# Side-chain replacements in a minibinder for an Asp23/Gls24 family protein

The target is an Asp23/Gls24 family envelope stress response protein from Lachnospiraceae.

Target sequence: MDTIKIANEVVAVIAALAAMEVDGVKSMAGNITNEMIQKLSKKSLSKGVRVDVNEGRVSVVLMLNIDYNASIPKVSENVQNRVKNAIESMTDLCVLEVVVKVAGVSVA

Starting binder: SIEEKVLFILIEFIIELPNRDGKASGTILEQFEQILPPNVAKIFKEILKNASIDSKKSSKKLKKLSKKDRKIFLRPLVKYLIKDN

A model of the two together, with the target as the first chain:
């Protein structure tokens, strides 16, 4: 087992689920679904979430598809807050940054 | 809730891990029984027993936990997975 990346996967799951709960987020980039997250697909999650966990500190990069009518600055701020809160409430890690990148606008 | 989804996924992580000592469910259960409240440890044990049979059944057992108990279960599980790396 490659144990060195389990922490990244756990945080990536939390981040992806938290981001998808925010109004205005249509999907994660890479067409990540709740089923793919539940199956713990490391390769699928890496298409929409990058995580670095180092010495109890977390940096997250999210690539999101945003609804056509959503305010990108508002959605991004809400995602940053929701992801930080979720990670810090479920782990003992300190979130240093959450970077939100808009991959595109979802058409459906 | 997000806590329930995360908990389910982490349990599947533990079930799918090659056992670090060659035995996944037995050794992991013993480690968690030391740190979990008895009612939570009982449910965790039943989830591990049923994991190879039906993940839907495991989800129902997680729903039997109170919201507070789910949080108590989630944090040690996450800490174990993260610290072990």
């Amino acid at each position: 087992m490659d144990t060195i990346k389990i922490a990244n996967e756990v945080v990536a799951v939390i981040a992806a689920l938290a981001a998808m709960e925010v109004d205005g987020v249509k999907s994660m980039a890479g067409n990540i679904t709740n089923e793919m997250i539940q199956k713990l697909s490391k390769k699928s999650l890496s298409k929409g979430v990058r995580v670095d966990v180092n010495e109890g500190r977390v940096s997250v990069v999210l690539m999101l598809n945003i609804d056509y009518n959503a305010s990108i600055p508002k959605v991004s701020e809400n995602v940053q807050n929701r992801v930080k809160n979720a990670i810090e409430s479920m782990t003992d890690l300190c979130v240093l940054e959450v970077v939100v990148k808009v991959a595109g606008v979802s058409v459906a | 809730s997000i806590e329930e989804k995360v908990l389910f996924i982490l349990i599947e992580f533990i079930i799918e891990l090659p056992n670090r000592d060659g035995k996944a469910s037995g050794t992991i259960l013993e480690q968690f029984e030391q740190i979990l409240p008895p009612n939570v440890a009982k449910i965790f044990k039943e989830i591990l027993k049923n994991a190879s049979i039906d993940s839907k059944k495991s989800s129902k057992k997680l729903k039997k936990l109170s919201k507070k108990d789910r949080k108590i279960f989630l944090r040690p599980l996450v800490k174990y997975l993260i610290k072990d790396n």

All structures and binding effects here are computed, and would need confirming by experiment.

## I to W at position 2, V to Y at 78, D to S at 84, N to Y at 85

Should the binder carry these replacements, its predicted affinity falls sharply. Originally, I2 in the binder's first helix rests against target L17, A18 and M90, and V78 in its fifth helix meets target T91. The variant has no reliable placement, perhaps because aromatic rings crowd these sites. The starting binder remains the parent sequence.

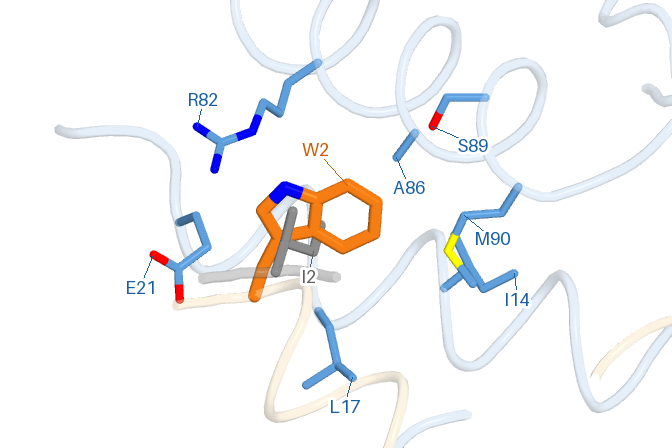
I to W at position 2 near target L17 and M90, with the old side chain gray, the new one orange and target residues blue. In every panel, a dashed line is a polar contact in that particular model; the text counts only contacts that most of the models share.

## I to R at position 2, E to D at 12, F to M at 13, R to K at 20

The prediction here is much weaker binding, with no dependable pose. Arginine brings charge to the nonpolar patch that held binder I2, a plausible cost, though F13's contact with target L40 is also at stake.

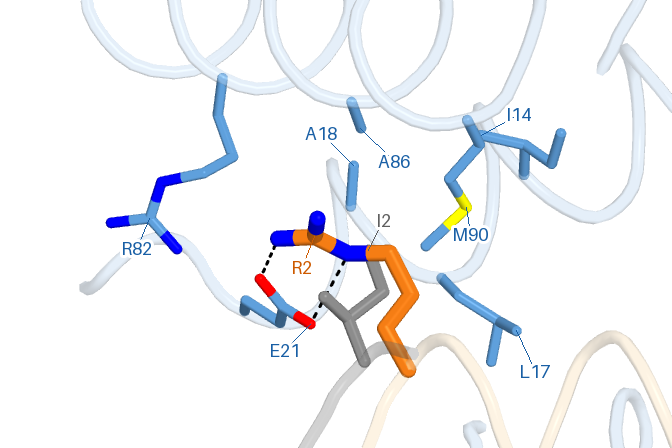
I to R at position 2, near target L17, A18 and M90.

## E to H at position 3, E to D at 16, L to R at 81, D to E at 84

Introduced into the parent sequence, these produce a large predicted loss in binding. Binder L81, in the fifth helix, normally covers target I6 and V10. Putting charge there may explain why no credible complex emerges.

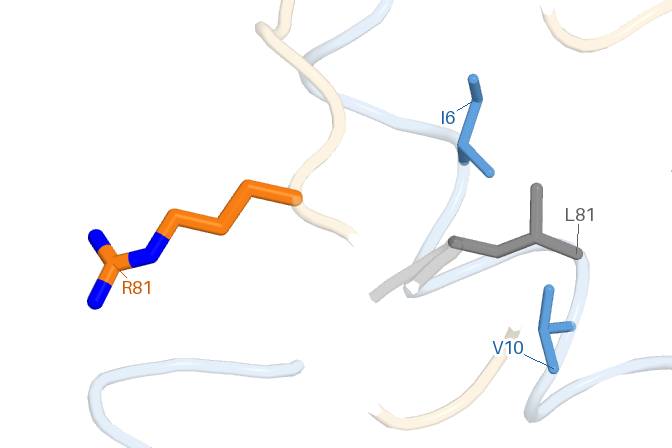
L to R at position 81, overlaid on the parent's pose near target I6 and V10.

## K to W at position 5, L to F at 10, E to Y at 12, E to W at 16

With these replacements, the modelled complex forms far less readily and its arrangement is uncertain. All add rings to the first helix. Only binder L10 had a firm contact, with target V10, where phenylalanine may not fit.

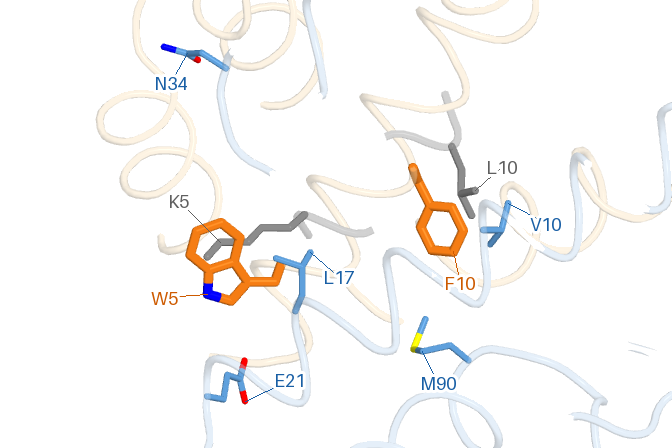
K to W at position 5 and L to F at 10, near target V10, L17 and E21.

## I to V at position 9, E to Q at 12

Given this pair, affinity is expected to rise. The smaller binder V9 keeps target V13, Q38 and L40 but releases L17 and I37, while neutral Q12 reaches target L40. Binder K5 and F8 gain target Q38, and F13 gains target V10. The helix may seat better, outweighing binder K79's lost salt bridge to target D92. This becomes the parent sequence.

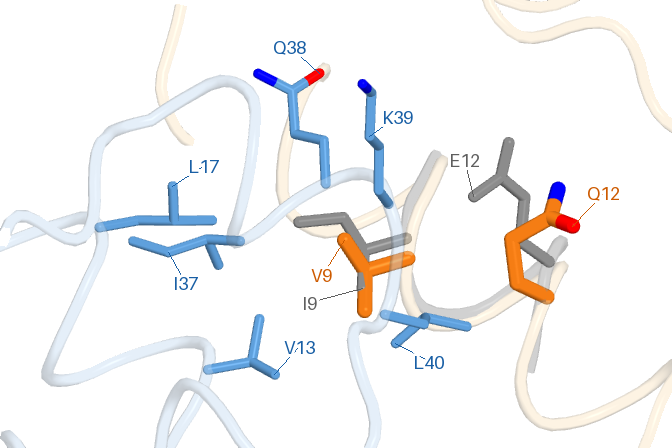
I to V at position 9 and E to Q at 12, near target V13, Q38 and L40.

## L to M at position 17, V to E at 78

The computed verdict is far weaker binding, without a trustworthy pose. Methionine keeps binder position 17 hydrophobic beside target I6. Glutamate is the likelier problem, placing charge where V78 lay against target T91.

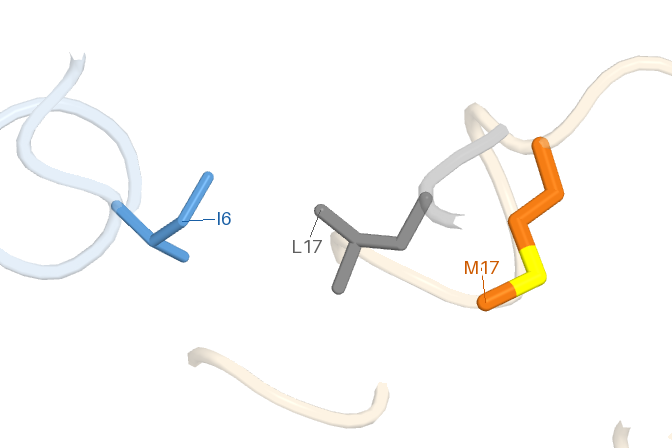
L to M at position 17, overlaid on the parent's pose beside target I6.

## I to L at position 2, V to I at 9, L to I at 17, V to A at 78

These produce no real change in predicted binding, so the parent stays. Binder L2 retains target L17, A18 and M90, while A78 only grazes target M90 and T91. Binder K5 gains a salt bridge to target E21, perhaps offsetting lost contacts with target Q38.

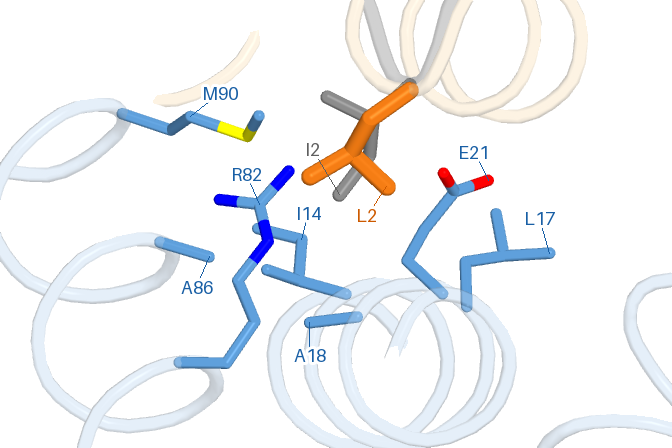
I to L at position 2, near target L17, A18 and M90.

## L to I at position 10, F to W at 13, R to Q at 75, V to L at 78

Upon these replacements, the modelled complex forms less readily. Binder I10 loses target V10, and neutral Q75 in the fifth helix cannot keep the salt bridge to target D92. The larger W13 and L78 touch more of the target, apparently without compensating.

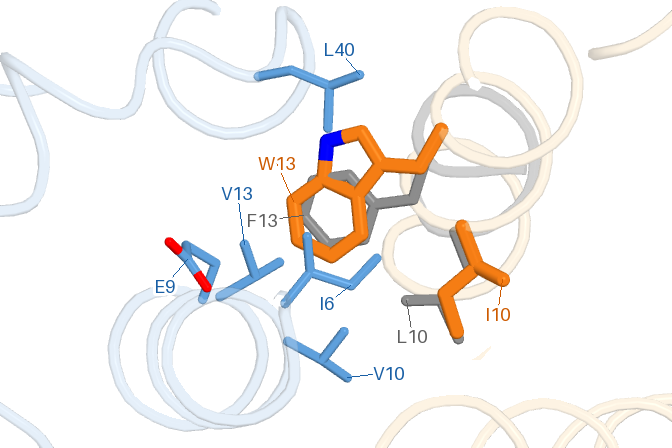
F to W at position 13 and L to I at 10, near target I6, V10 and L40.

## F to M at position 13, E to D at 16, L to V at 17, I to V at 43

Should the binder carry this set, its predicted affinity holds about steady. Binder M13 gives up target V13 and L40, and V17 leaves target I6, suggesting those contacts are dispensable. The parent stays.

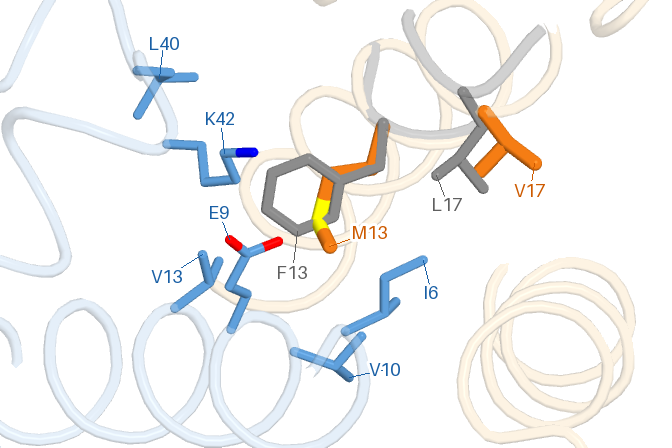
F to M at position 13 and L to V at 17, near target I6, V10 and L40.

## N to D at position 50, K to P at 67

The prediction is essentially unchanged binding, and neither replacement is kept. These binder positions, in a loop and the fifth helix respectively, make no lasting target contact before or after.

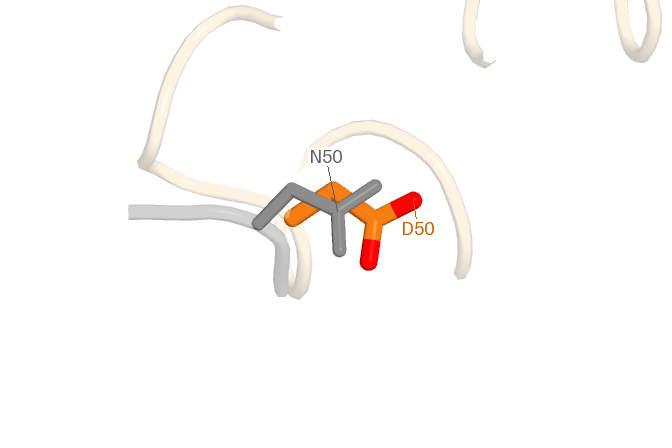
N to D at position 50, with no target residue close enough to draw.

## V to E at position 9, Q to F at 12, K to T at 79, I to V at 82

Introduced together, these produce a predicted loss in binding. The pose shifts: binder E9 and F12 both leave target L40, and the shorter V82 trades target A7 and T91 for L93. A carboxylate probably suits the surface around target V13 poorly.

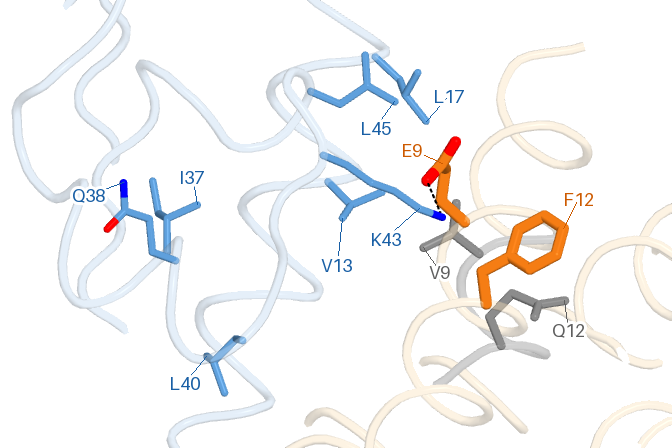
V to E at position 9 and Q to F at 12, near target V13, L40 and L45.

## I to L at position 2, F to M at 13, P to I at 18, Q to L at 31

With these, the modelled complex forms more readily, giving a new parent sequence. Binder L2 keeps its hydrophobic patch and M13 retains only target V10, while salt bridges link binder K5 to target E21 and binder K79 to target D92. L2 and M13 each appeared in neutral variants, so the noncontacting replacements might contribute, perhaps by removing a helical proline.

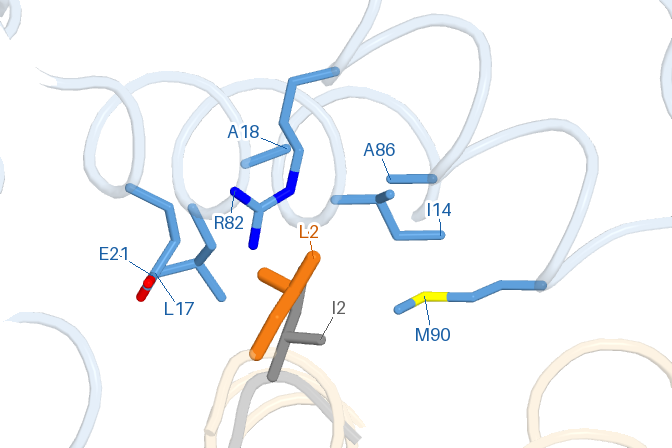
I to L at position 2, beside target L17, A18 and M90.

## L to M at position 2, K to A at 5, L to F at 74, V to H at 78

Should the binder carry these, expected affinity drops steeply and no convincing pose remains. Alanine removes the bridge to target E21, while rings at binder positions 74 and 78 may crowd target M90 and T91.

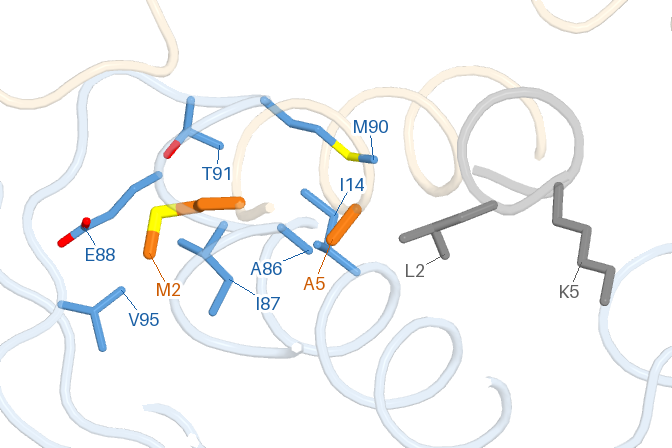
L to M at position 2 and K to A at 5, overlaid on the parent's pose with target I14 and M90.

## V to M at position 6, F to V at 8, L to R at 10, Q to L at 12

The computed result is much weaker binding, with placement unresolved. Binder V6 sat against target I14 and M90, and L10 against target V10. Extra length at the former or charge at the latter could disrupt this nonpolar packing.

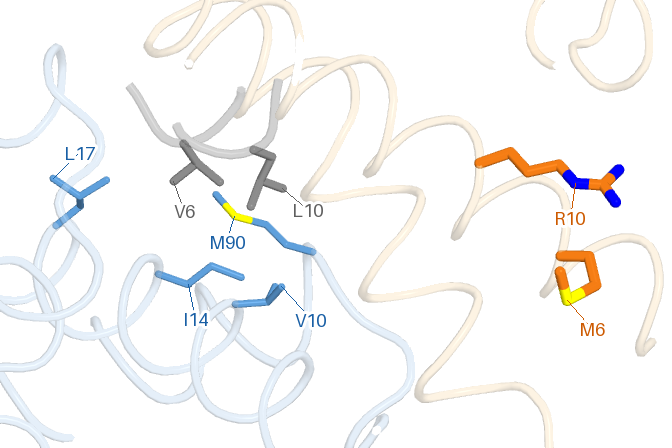
V to M at position 6 and L to R at 10, overlaid on the parent's pose near target V10, I14 and M90.

## L to Y at position 2, E to T at 16, R to M at 75, N to F at 85

In the parent sequence, these produce a predicted binding loss. Binder Y2 adds a hydrogen bond to target I14's backbone, but V6 leaves target I14 and M90, possibly displaced by the ring. Binder M75 forfeits arginine's bonds to target S89 and D92.

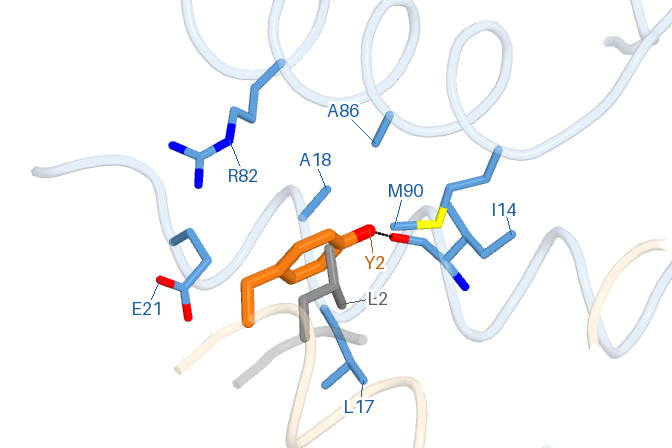
L to Y at position 2, near target I14, L17 and M90.

## S to K at position 25, S to I at 58, L to V at 74, V to A at 78

Upon these replacements, the modelled complex forms more readily, and they carry forward. Binder V74 still meets target M90, A78 makes only glancing contact, and K25 and I58 make no steady contact. Smaller fifth-helix residues may let the first helix settle, as binder Q12 now hydrogen-bonds to target Q38's backbone.

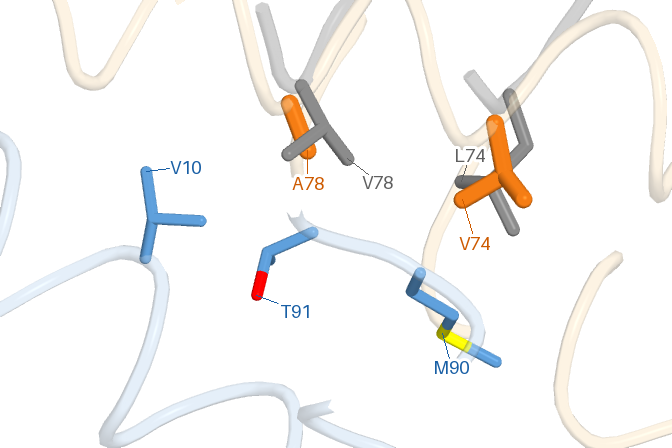
V to A at position 78 and L to V at 74, near target V10, M90 and T91.

## E to P at position 3, F to L at 8, S to K at 59, K to N at 63

With this set aboard, predicted affinity falls. Binder P3 keeps target M90, but L8 moves from target Q38 to L40, and V9 and Q12 also lose target Q38. Binder E16 gains a salt bridge to target K42, so contacts give no clear explanation.

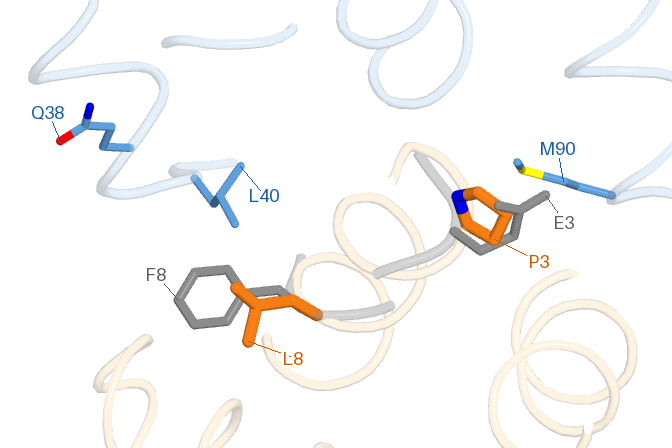
E to P at position 3 and F to L at 8, near target Q38, L40 and M90.

## E to A at position 3, K to V at 5, L to Y at 10, V to D at 74

The prediction is far weaker binding, with no reliable complex. Likely costs include losing the bridge to target E21, forcing a ring against target V10 and putting charge beside target M90.

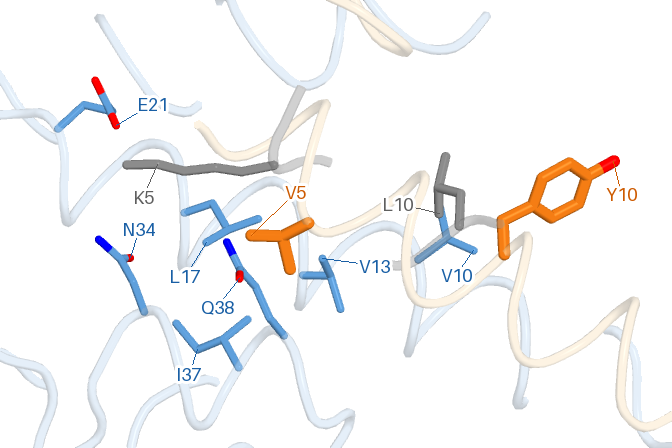
K to V at position 5 and L to Y at 10, overlaid on the parent's pose near target V10 and E21.

## E to T at position 3, F to N at 8, G to K at 26, K to N at 83

Introduced into the parent sequence, these produce a predicted gain and are kept. Binder T3 only brushes target M90. Binder N8 switches from target Q38 to L40, K5 also reaches that leucine, and Q12 bonds to its backbone. L8 made the same switch in a weaker variant, so that move alone cannot explain the gain.

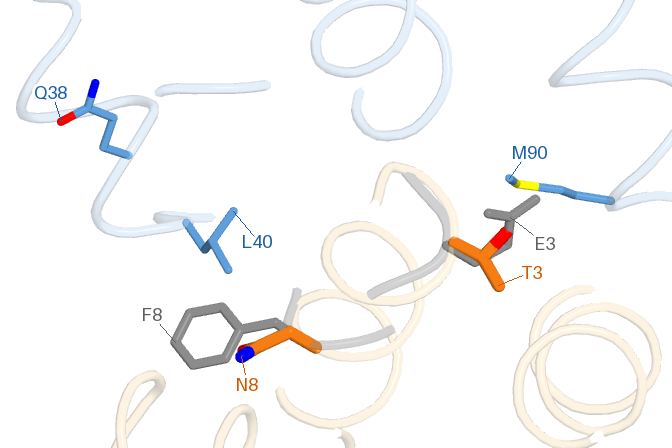
F to N at position 8 and E to T at 3, near target Q38, L40 and M90.

## What the target wants from a binder

That last variant is the best overall, with a confidently modelled interface and far stronger predicted binding than the start.

Final binder: SLTEKVLNVLIQMIIELINRDGKAKKTILELFEQILPPNVAKIFKEILKNASIDSKKISKKLKKLSKKDRKIFVRPLAKYLINDN

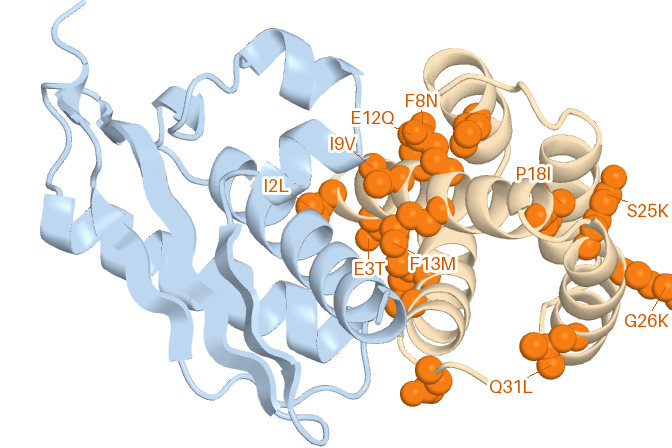
The final complex, with the target pale blue, the binder pale orange and side chains that differ from the start as orange spheres.

The predictions favor modest aliphatic side chains on the binder's first helix: L2 against target L17, A18 and M90, V6 against target I14, V9 against target V13 and L40, and L10 against target V10. On the fifth helix, they favor small V74 and A78 near target M90 and T91, with L81 and I82 covering target I6, A7 and V10.

Polar binder residues complete the modelled interface. K5 pairs with target E21, E16 with target K42, and R75 with target D92 and the nearby backbone, while Q12 bonds to target L40's backbone.

The predictions argue against aromatic or charged residues at binder positions 2, 10, 74 and 78, charge at 9 or 81, and removing R75. Since every variant combines replacements, these preferences are inferences rather than isolated effects.